A binder for this site on an archaeal molybdopterin oxidoreductase faces a mixed surface. Greasy side chains on a helix and a loop lie among threonine-rich strands and positively charged lysines, and covering the nonpolar parts risks stranding polar groups without water or a partner.

Target sequence: MKNEIICISCPLGCYLTVNHNQNKLKNVIGNRCSLGLNYAKKEILNPERTLTTTVKVSNGNLPLVSVKTSQPIPKNKIFSAMKLLAKIKIDAPVEIGEKIIQNIFDTNANVIATKNIIKMKK

The starting design, a 66-residue minibinder: GDEEEARAMEEFLFGRLVELVEESRGKFSKEEVMAFAEEMIAANGDFLSKAAARRFRRKARRMLNS

The predicted pose of the binder on its target:
Amino acid sequence: MKNEIICISCPLGCYLTVNHNQNKLKNVIGNRCSLGLNYAKKEILNPERTLTTTVKVSNGNLPLVSVKTSQPIPKNKIFSAMKLLAKIKIDAPVEIGEKIIQNIFDTNANVIATKNIIKMKK
Amino acid sequence: GDEEEARAMEEFLFGRLVELVEESRGKFSKEEVMAFAEEMIAANGDFLSKAAARRFRRKARRMLNS
């Protein structure tokens, strides 16, 4: 399997050809330095992405709060993380930066709120 | 394959949006709901094709105007 990507690790923007079998790297062509090789390994072997989604909120001025992972997580855990977060309901108040889940799926990433939600009185 | 996974993600995200709209009837502006929809699209752009994102936005607008 062959992927063509542009390295963004330095200003050169090397055009990389990456040969792989699913999650196994076979070789990389086009890199001029170790940064390009590391970039290719990361993108192919263990691609990571920041997840942004919503979590249900009870007793808040809004019924959902936007959240994100505090750092990128493995791409293959994104869907599982979204499924988990869809089932969670937290109680207001919620503050920006509040940890909703610590160390989700042993990724060292936390899920944190990106918006304030105030508590509504009965 | 990958297309099946992309469709599963689209359906999942739209289901979450539908829940938001149903739970928030009359509490949030249409603009606020659309802003949450855009955040959902942006968060998983690698899993949503441009066509899927376009369909998602279109469905969202139809739902908000119904």
């Amino acid at each position: 399997m062959k992927n063509e990507i542009i390295c963004i690790s330095c200003p050169l923007g090397c055009y990389l050809t990456v040969n792989h079998n699913q999650n196994k790297l076979k070789n990389v062509i086009g890199n001029r330095c170790s940064l390009g090789l590391n970039y290719a390994k990361k993108e192919i072997l263990n691609p990571e992405r920041t997840l942004t989604t919503t979590v249900k909120v009870s007793n808040g001025n809004l019924p959902l709060v936007s959240v994100k992972t505090s750092q990128p997580i493995p791409k293959n855990k994104i869907f599982s993380a979204m499924k988990l977060l869809a089932k969670i309901k937290i109680d207001a108040p919620v503050e920006i930066g509040e940890k909703i889940i610590q160390n989700i799926f042993d990724t060292n990433a936390n899920v944190i709120a990106t918006k304030n939600i105030i508590k509504m009185k009965k | 394959g990958d297309e099946e996974e992309a469709r599963a993600m689209e359906e999942f995200l739209f289901g979450r949006l539908v829940e938001l709209v149903e739970e928030s009837r009359g509490k949030f502006s249409k603009e606020e709901v659309m802003a949450f929809a855009e955040e959902m699209i942006a968060a998983n752009g690698d899993f949503l094709s441009k066509a899927a994102a376009r369909r998602f936005r279109r469905k969202a607008r139809r739902m908000l105007n119904s």

All structures here are computed, and every effect reported comes from a model's assessment of the interface, not from measurement. Each trial alters the incumbent, the best design so far, and is compared with it.

Problem. Trial 1 makes R16Q and G45A. In the binder's first helix, R16 rests on target A86, hydrogen bonds to its backbone and lies near the like-charged target K56. G45, in the second helix, has no steady contact. What happens?

Solution. Predicted binding is reduced. The model cannot place the variant with confidence, so there are no reliable contacts to explain why.

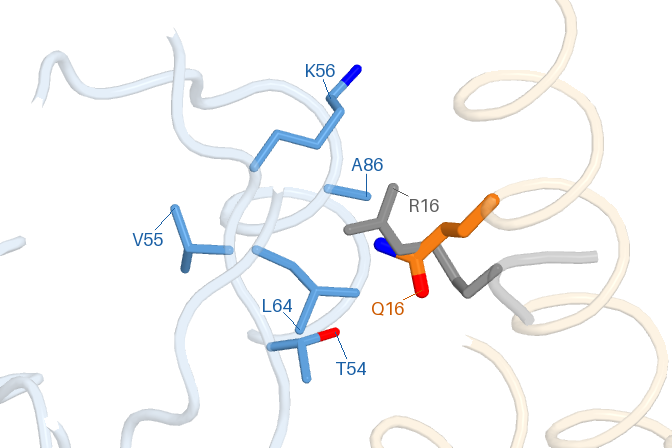
R16Q near target K56 and A86, with the old side chain in gray, the new one in orange and target residues in blue. Dashes in these pictures mark polar contacts in a single prediction; the text follows the consensus of the predictions, so the two can differ.

Problem. Trial 2 makes F28M in the binder's loop and F47L in its second helix. F28 packs against target P63, and F47 against target I78. How does the design fare?

Solution. It is predicted to bind more weakly, and its position is uncertain. Methionine and leucine are nonpolar too, but may not reproduce the broad faces of the rings.

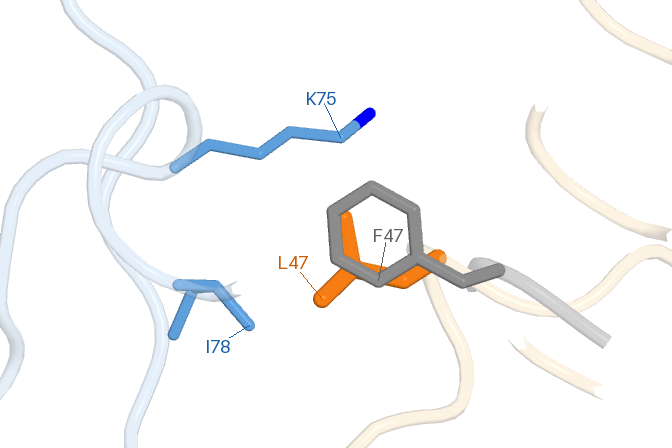
F47L beside target K75 and I78.

Problem. Trial 3 makes F12Y and A43W. Binder F12, in the first helix, nestles among target F79, M82, K83 and A86, while A43, in the second, grazes target T52. What is the effect?

Solution. The pair is computed to be unfavorable, with no dependable binding arrangement. A hydroxyl in a largely nonpolar patch or a bulky indole against the strand could be responsible.

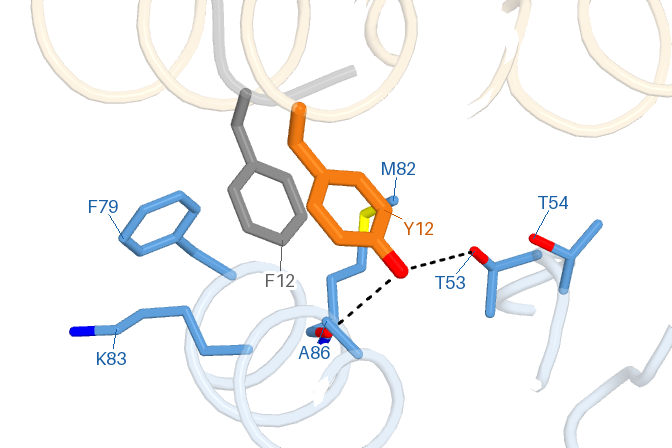
F12Y with target F79, M82, K83 and A86.

Problem. Trial 4 makes E39L and N44I in the binder's second helix. E39 brushes target S66, and N44 brushes T52 and M82. What follows?

Solution. The variant scores below the incumbent and cannot be confidently placed. Nonpolar side chains may be poor partners for the hydroxyls along these strands.

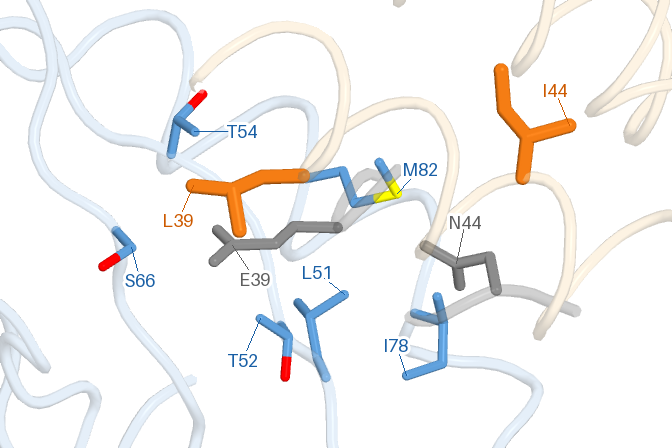
E39L and N44I near target T52, S66 and M82.

Problem. Trial 5 makes L20K and E39A. Binder L20, in the first helix, lies against target P63, and E39 only just reaches S66. Which way does the prediction move?

Solution. Predicted binding is greatly reduced, and no trustworthy pose emerges. Adding a lysine and removing a glutamate makes the binder more positive, which plausibly suits this lysine-bearing site poorly.

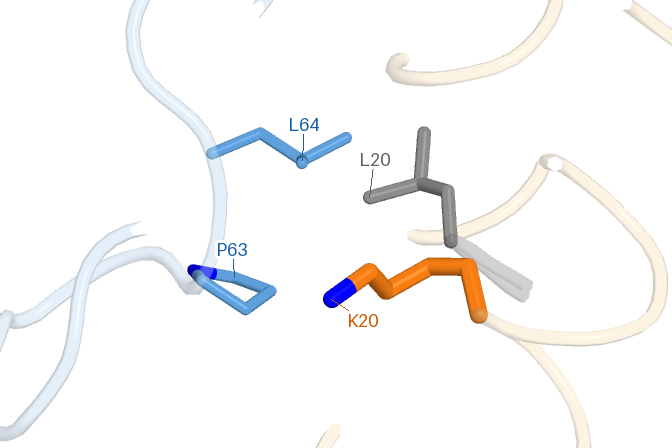
L20K beside target P63 and L64.

Problem. Trial 6 pairs R16Q with F56L. Binder R16 contacts target A86 and sits near target K56. The binder's own F56, in its third helix, has no steady target contact. What is the result?

Solution. The design is predicted to bind far more tightly and becomes the incumbent, carrying both changes forward. Q16 only skims target K56 and A86. Binder A8 gains packing on F79 and F47 on M82, while F28 leaves P63. Glutamine may relieve charge repulsion, and L56 may adjust the binder's fold, though it still makes no steady target contact. Since R16Q also appears in trial 1, it cannot simply take the credit.

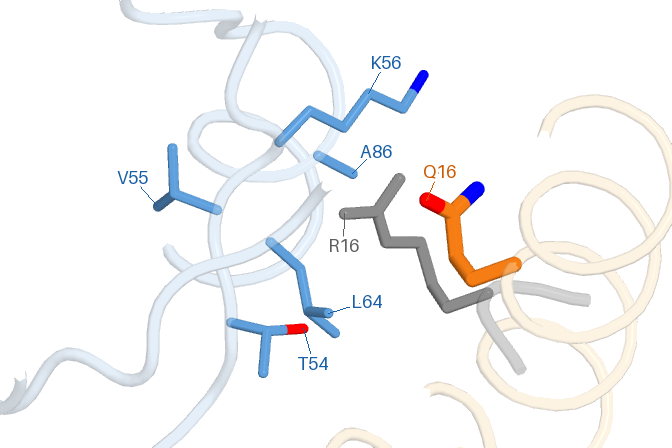
R16Q among target T54, K56 and A86.

Problem. Trial 7 makes F12E and N44Q. Binder F12 covers target F79, M82, K83 and A86, and N44 now packs against and hydrogen bonds to T53. How does the variant compare?

Solution. It scores far below the incumbent. Q44 preserves the T53 interactions, but E12 keeps only M82 and K83, and binder F47 loses M82. Extra packing by Q16 and L20 does not compensate. The likelier cause is a carboxylate replacing a ring on a mostly nonpolar patch.

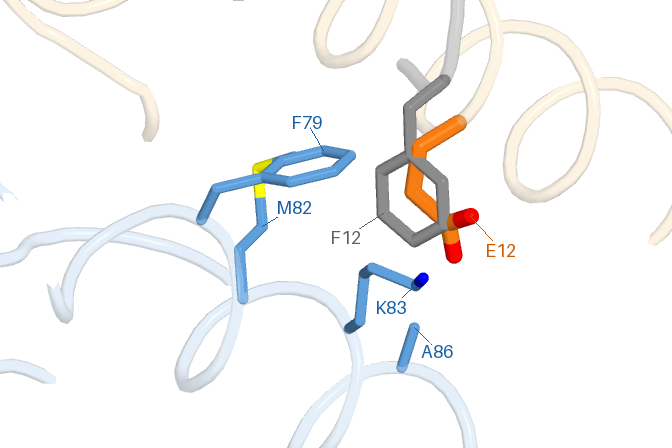
F12E facing target F79, M82, K83 and A86.

Problem. Trial 8 makes F28Y and F36W. Binder F28 now touches target M120, while F36, in the second helix, spans target L62, P63 and L64. What do the larger rings do?

Solution. They are predicted to diminish binding sharply. Y28 has no steady contact, and W36 holds L62 and P63 but gives up L64. Shape appears to matter more here than added aromatic area.

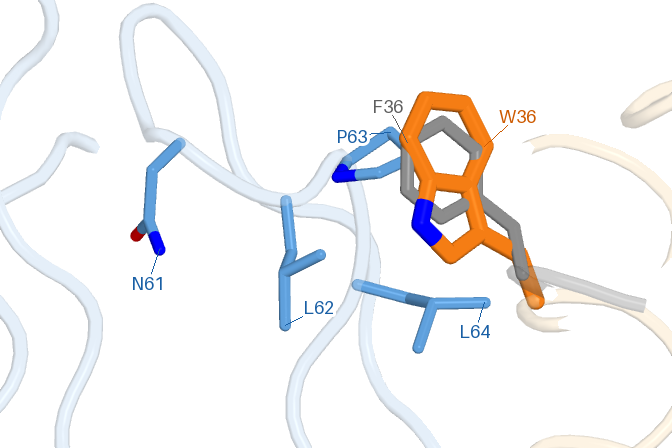
F36W against target L62, P63 and L64.

Problem. Trial 9 makes E5P and A43N. Binder E5, early in the first helix, grazes target F79. A43 packs against T53 and hydrogen bonds through the backbone to T52. What happens?

Solution. The changes are computed to be strongly unfavorable. P5 has no steady contact, and N43 keeps the backbone bond but loses the T53 packing. Binder F47 leaves M82, although L20 settles onto P63 and L64. Proline may disturb the helix, and asparagine may fit the strand less snugly than alanine.

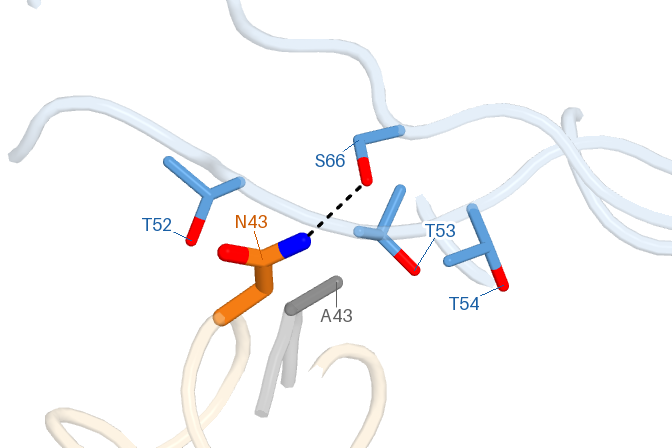
A43N beside target T52 and T53.

Problem. Trial 10 makes F12Y and D46Q. Binder F12 sits on target F79, M82, K83 and A86, and D46, in the second helix, lightly touches T50 and T52. What is the outcome?

Solution. The variant is predicted to bind much more weakly. Yet Y12 retains the ring's partners, Q46 hydrogen bonds to T52 and the T50 backbone, and binder L20 and E39 gain packing on L64. These contacts do not explain the drop. Shielding the tyrosine hydroxyl from water is one possible cost, consistent with trial 3.

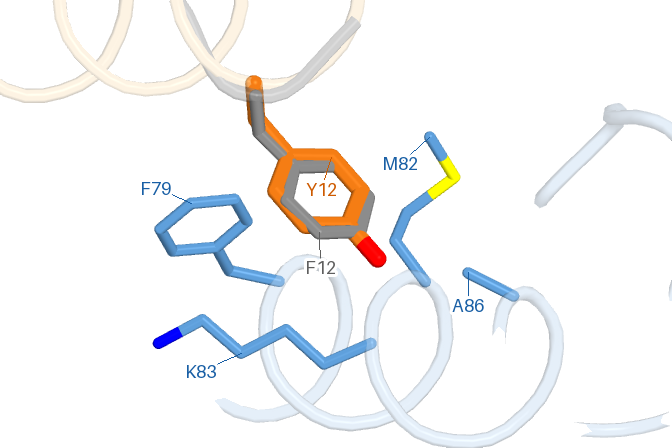
F12Y among target F79, M82, K83 and A86.

Problem. Trial 11 makes Q16E and E19I in the binder's first helix. Q16 skims target K56 and A86, and E19 forms a salt bridge with K56. What does relocating the negative charge do?

Solution. Predicted binding is heavily reduced. E16 packs against A86 without taking over the salt bridge, and I19 makes no steady contact. The loss of that ion pair is a likely cause: a nearby charge helps most when it can reach its partner.

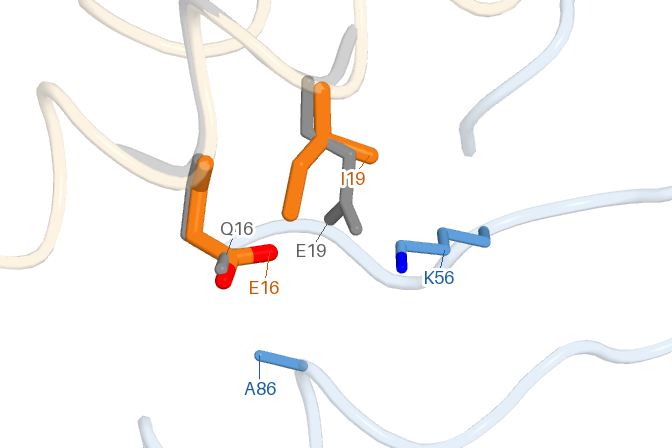
Q16E and E19I near target K56 and A86.

Problem. Trial 12 makes L20M and A43G. Binder L20 lightly touches target P63 and L64, while A43 has its T53 packing and backbone bond to T52. How does the design respond?

Solution. It scores well below the incumbent, and the binder shifts. M20 packs against L64, and G43 keeps only the backbone bond. New contacts appear, including a salt bridge from binder E5 to K75, but F12 loses F79, F36 loses P63 and N44 loses its hydrogen bond to T53. Glycine may loosen the helix and remove a methyl group that helps seat it.

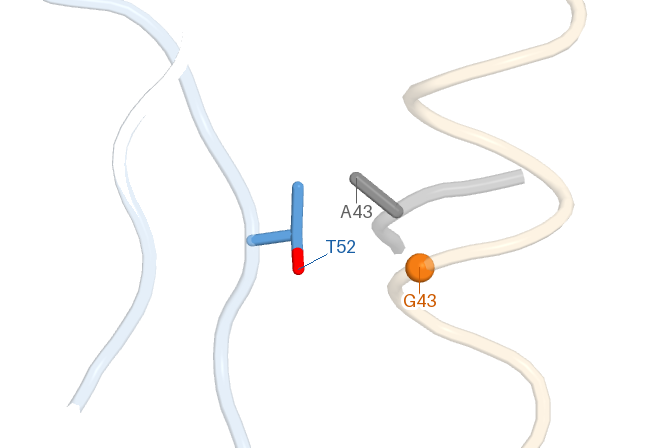
A43G near target T52, with the old binder overlaid on the new pose.

Problem. Trial 13 makes Q16A and A43Q. Binder Q16 sits at the edge of target K56 and A86, and A43 lies against T52 and T53. What is the effect?

Solution. The pair is predicted to diminish binding greatly, and the model finds no convincing placement. Glutamine may crowd the strand, as tryptophan and asparagine might at this position, though Q16A could also contribute.

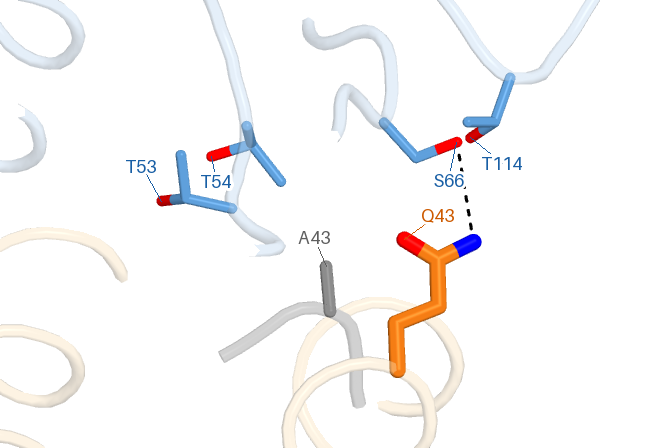
A43Q near target T53, T54, S66 and T114.

Problem. Trial 14 makes L13Q and F36V. Binder L13, in the first helix, packs against target M82, and F36 against L62, P63 and L64. What follows?

Solution. Much weaker binding is predicted. Q13 still meets M82, while V36 loses L62, and added loop contacts from binder L20 and F28 do not make up the difference. An amide is probably a poorer neighbor for methionine than leucine is, and valine offers less surface than phenylalanine and favors helices less.

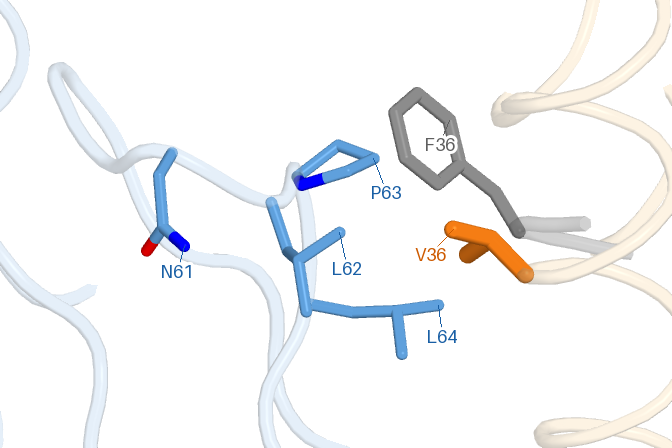
F36V beside target L62, P63 and L64.

Problem. Trial 15 makes M9T and F12E. Binder M9, in the first helix, rests on target F79, and F12 on F79, M82, K83 and A86. How does this combination fare?

Solution. It is computed to be highly unfavorable, and the binder moves to a different pose. T9 now grazes P63 and L64, while E12 packs against L64 and forms a salt bridge with K115. Without these nonpolar side chains, the first helix apparently has little to hold it on the target's helical patch.

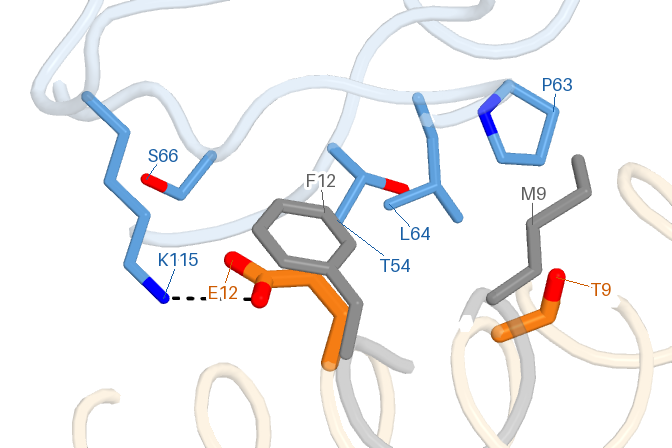
F12E and M9T near target P63, L64 and K115, with the old binder overlaid on the new pose.

Problem. Trial 16 makes L20F and F28H. Binder L20 brushes target P63 and L64, and F28 lies against M120. Which way does the prediction go?

Solution. The variant scores far below the incumbent. F20 packs more fully against P63 and L64, but H28 has no steady contact. As with tyrosine, a more polar ring at position 28 may be costly, though the bulk of F20 could also be at fault.

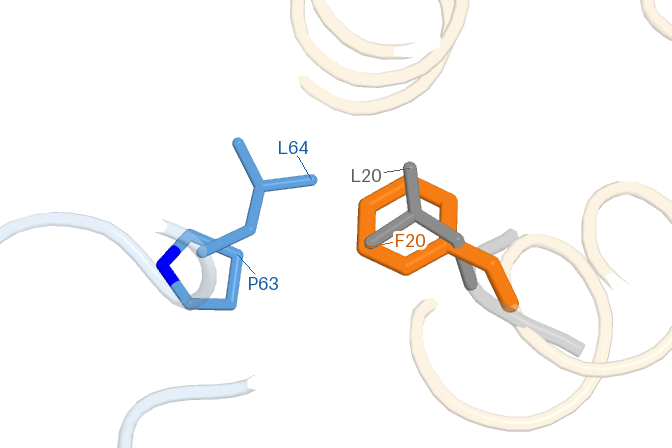
L20F against target P63 and L64.

Problem. Trial 17 makes A8E and Q16R, restoring the original arginine. Binder A8, in the first helix, packs against target F79, and Q16 just reaches K56 and A86. What is the result?

Solution. Predicted binding is reduced. E8 still meets F79, R16 packs against A86 and hydrogen bonds to target T54, backbone included, and L20 gains P63. A carboxylate beside an aromatic ring, or a positive charge returned near target K56, may outweigh these additions.

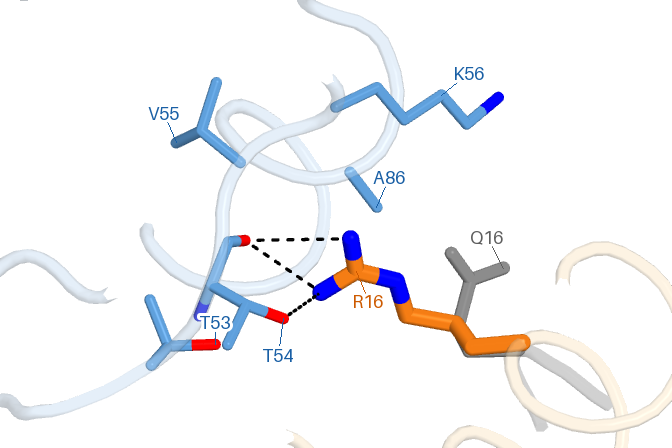
Q16R near target T54, K56 and A86.

Problem. Trial 18 makes M40F and G45A in the binder's second helix. M40 packs against target L64, and G45 has no steady contact. How does the variant compare?

Solution. Predicted binding is improved, and both changes pass into the new incumbent. F40 stays on L64, A45 remains away from the target, and binder A43 loses its backbone bond to T52. The contacts show no obvious gain, but a rigid ring may cover L64 better, and alanine generally steadies a helix relative to glycine. Neither change is tested alone.

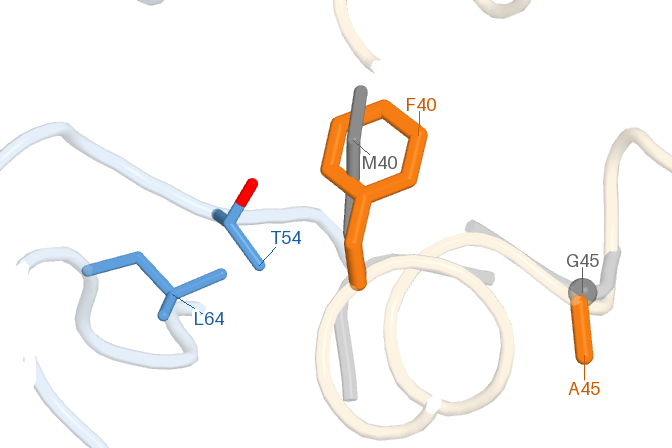
M40F and G45A, with target T54 and L64.

Problem. Trial 19 makes E19R and L20Y. Binder E19 forms its salt bridge with target K56, and L20 packs against P63. What happens?

Solution. The variant is predicted to bind more weakly, so the incumbent stays. Y20 hydrogen bonds to the K56 backbone and packs against K56, P63 and L64, and binder F28 gains N61, L62 and P63. R19, however, has no steady contact. As in trial 11, losing the salt bridge is a plausible cause.

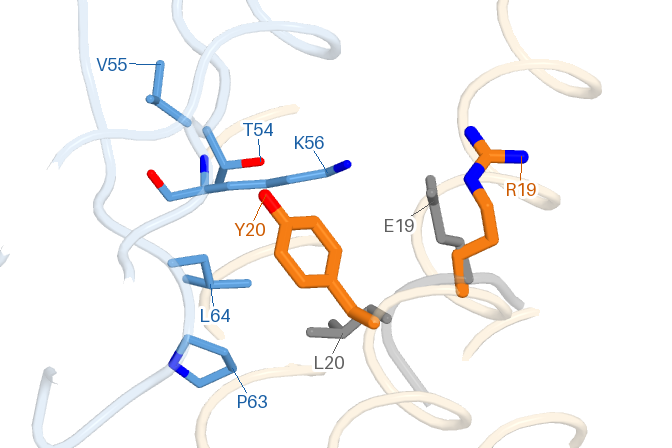
L20Y and E19R near target K56, P63 and L64.

The best design overall comes from trial 18 and carries R16Q, M40F, G45A and F56L. It is predicted to bind far more tightly than the start, with a confidently modelled interface.

Final sequence: GDEEEARAMEEFLFGQLVELVEESRGKFSKEEVMAFAEEFIAANADFLSKAAARRLRRKARRMLNS

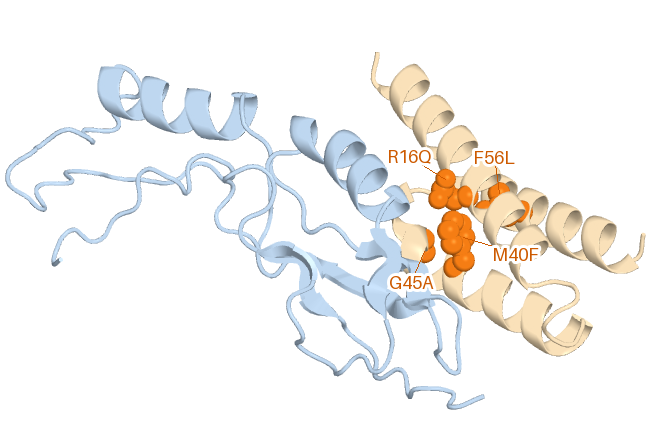
The whole final complex, with the target in pale blue, the binder in pale orange and side chains that differ from the start as orange spheres.

Because changes always come in pairs, preferences at single positions are inferences. The predictions favor nonpolar cover for the target's helical patch: binder A8, M9, F12 and L13 around F79 and M82, with F12 extending to K83 and A86, and F47 joining L51, I78 and M82. On the target's loop and adjoining strand, they favor phenylalanine at binder position 36 for L62 and P63, phenylalanine at 40 for L64, and leucine at 20 for P63.

For the polar parts, the predictions favor a small alanine at binder position 43 and an amide at 44 against target T53, with glutamates at 19 and 39 pairing with K56 and K115. Neutral glutamine at 16, alanine at 45 and leucine at 56 accompany the gains, and phenylalanine at 28 is best left in place. They argue against adding a hydroxyl or charge at 12, resizing 36 or 43, giving up the acid at 19, and assuming that extra contacts mean a better design.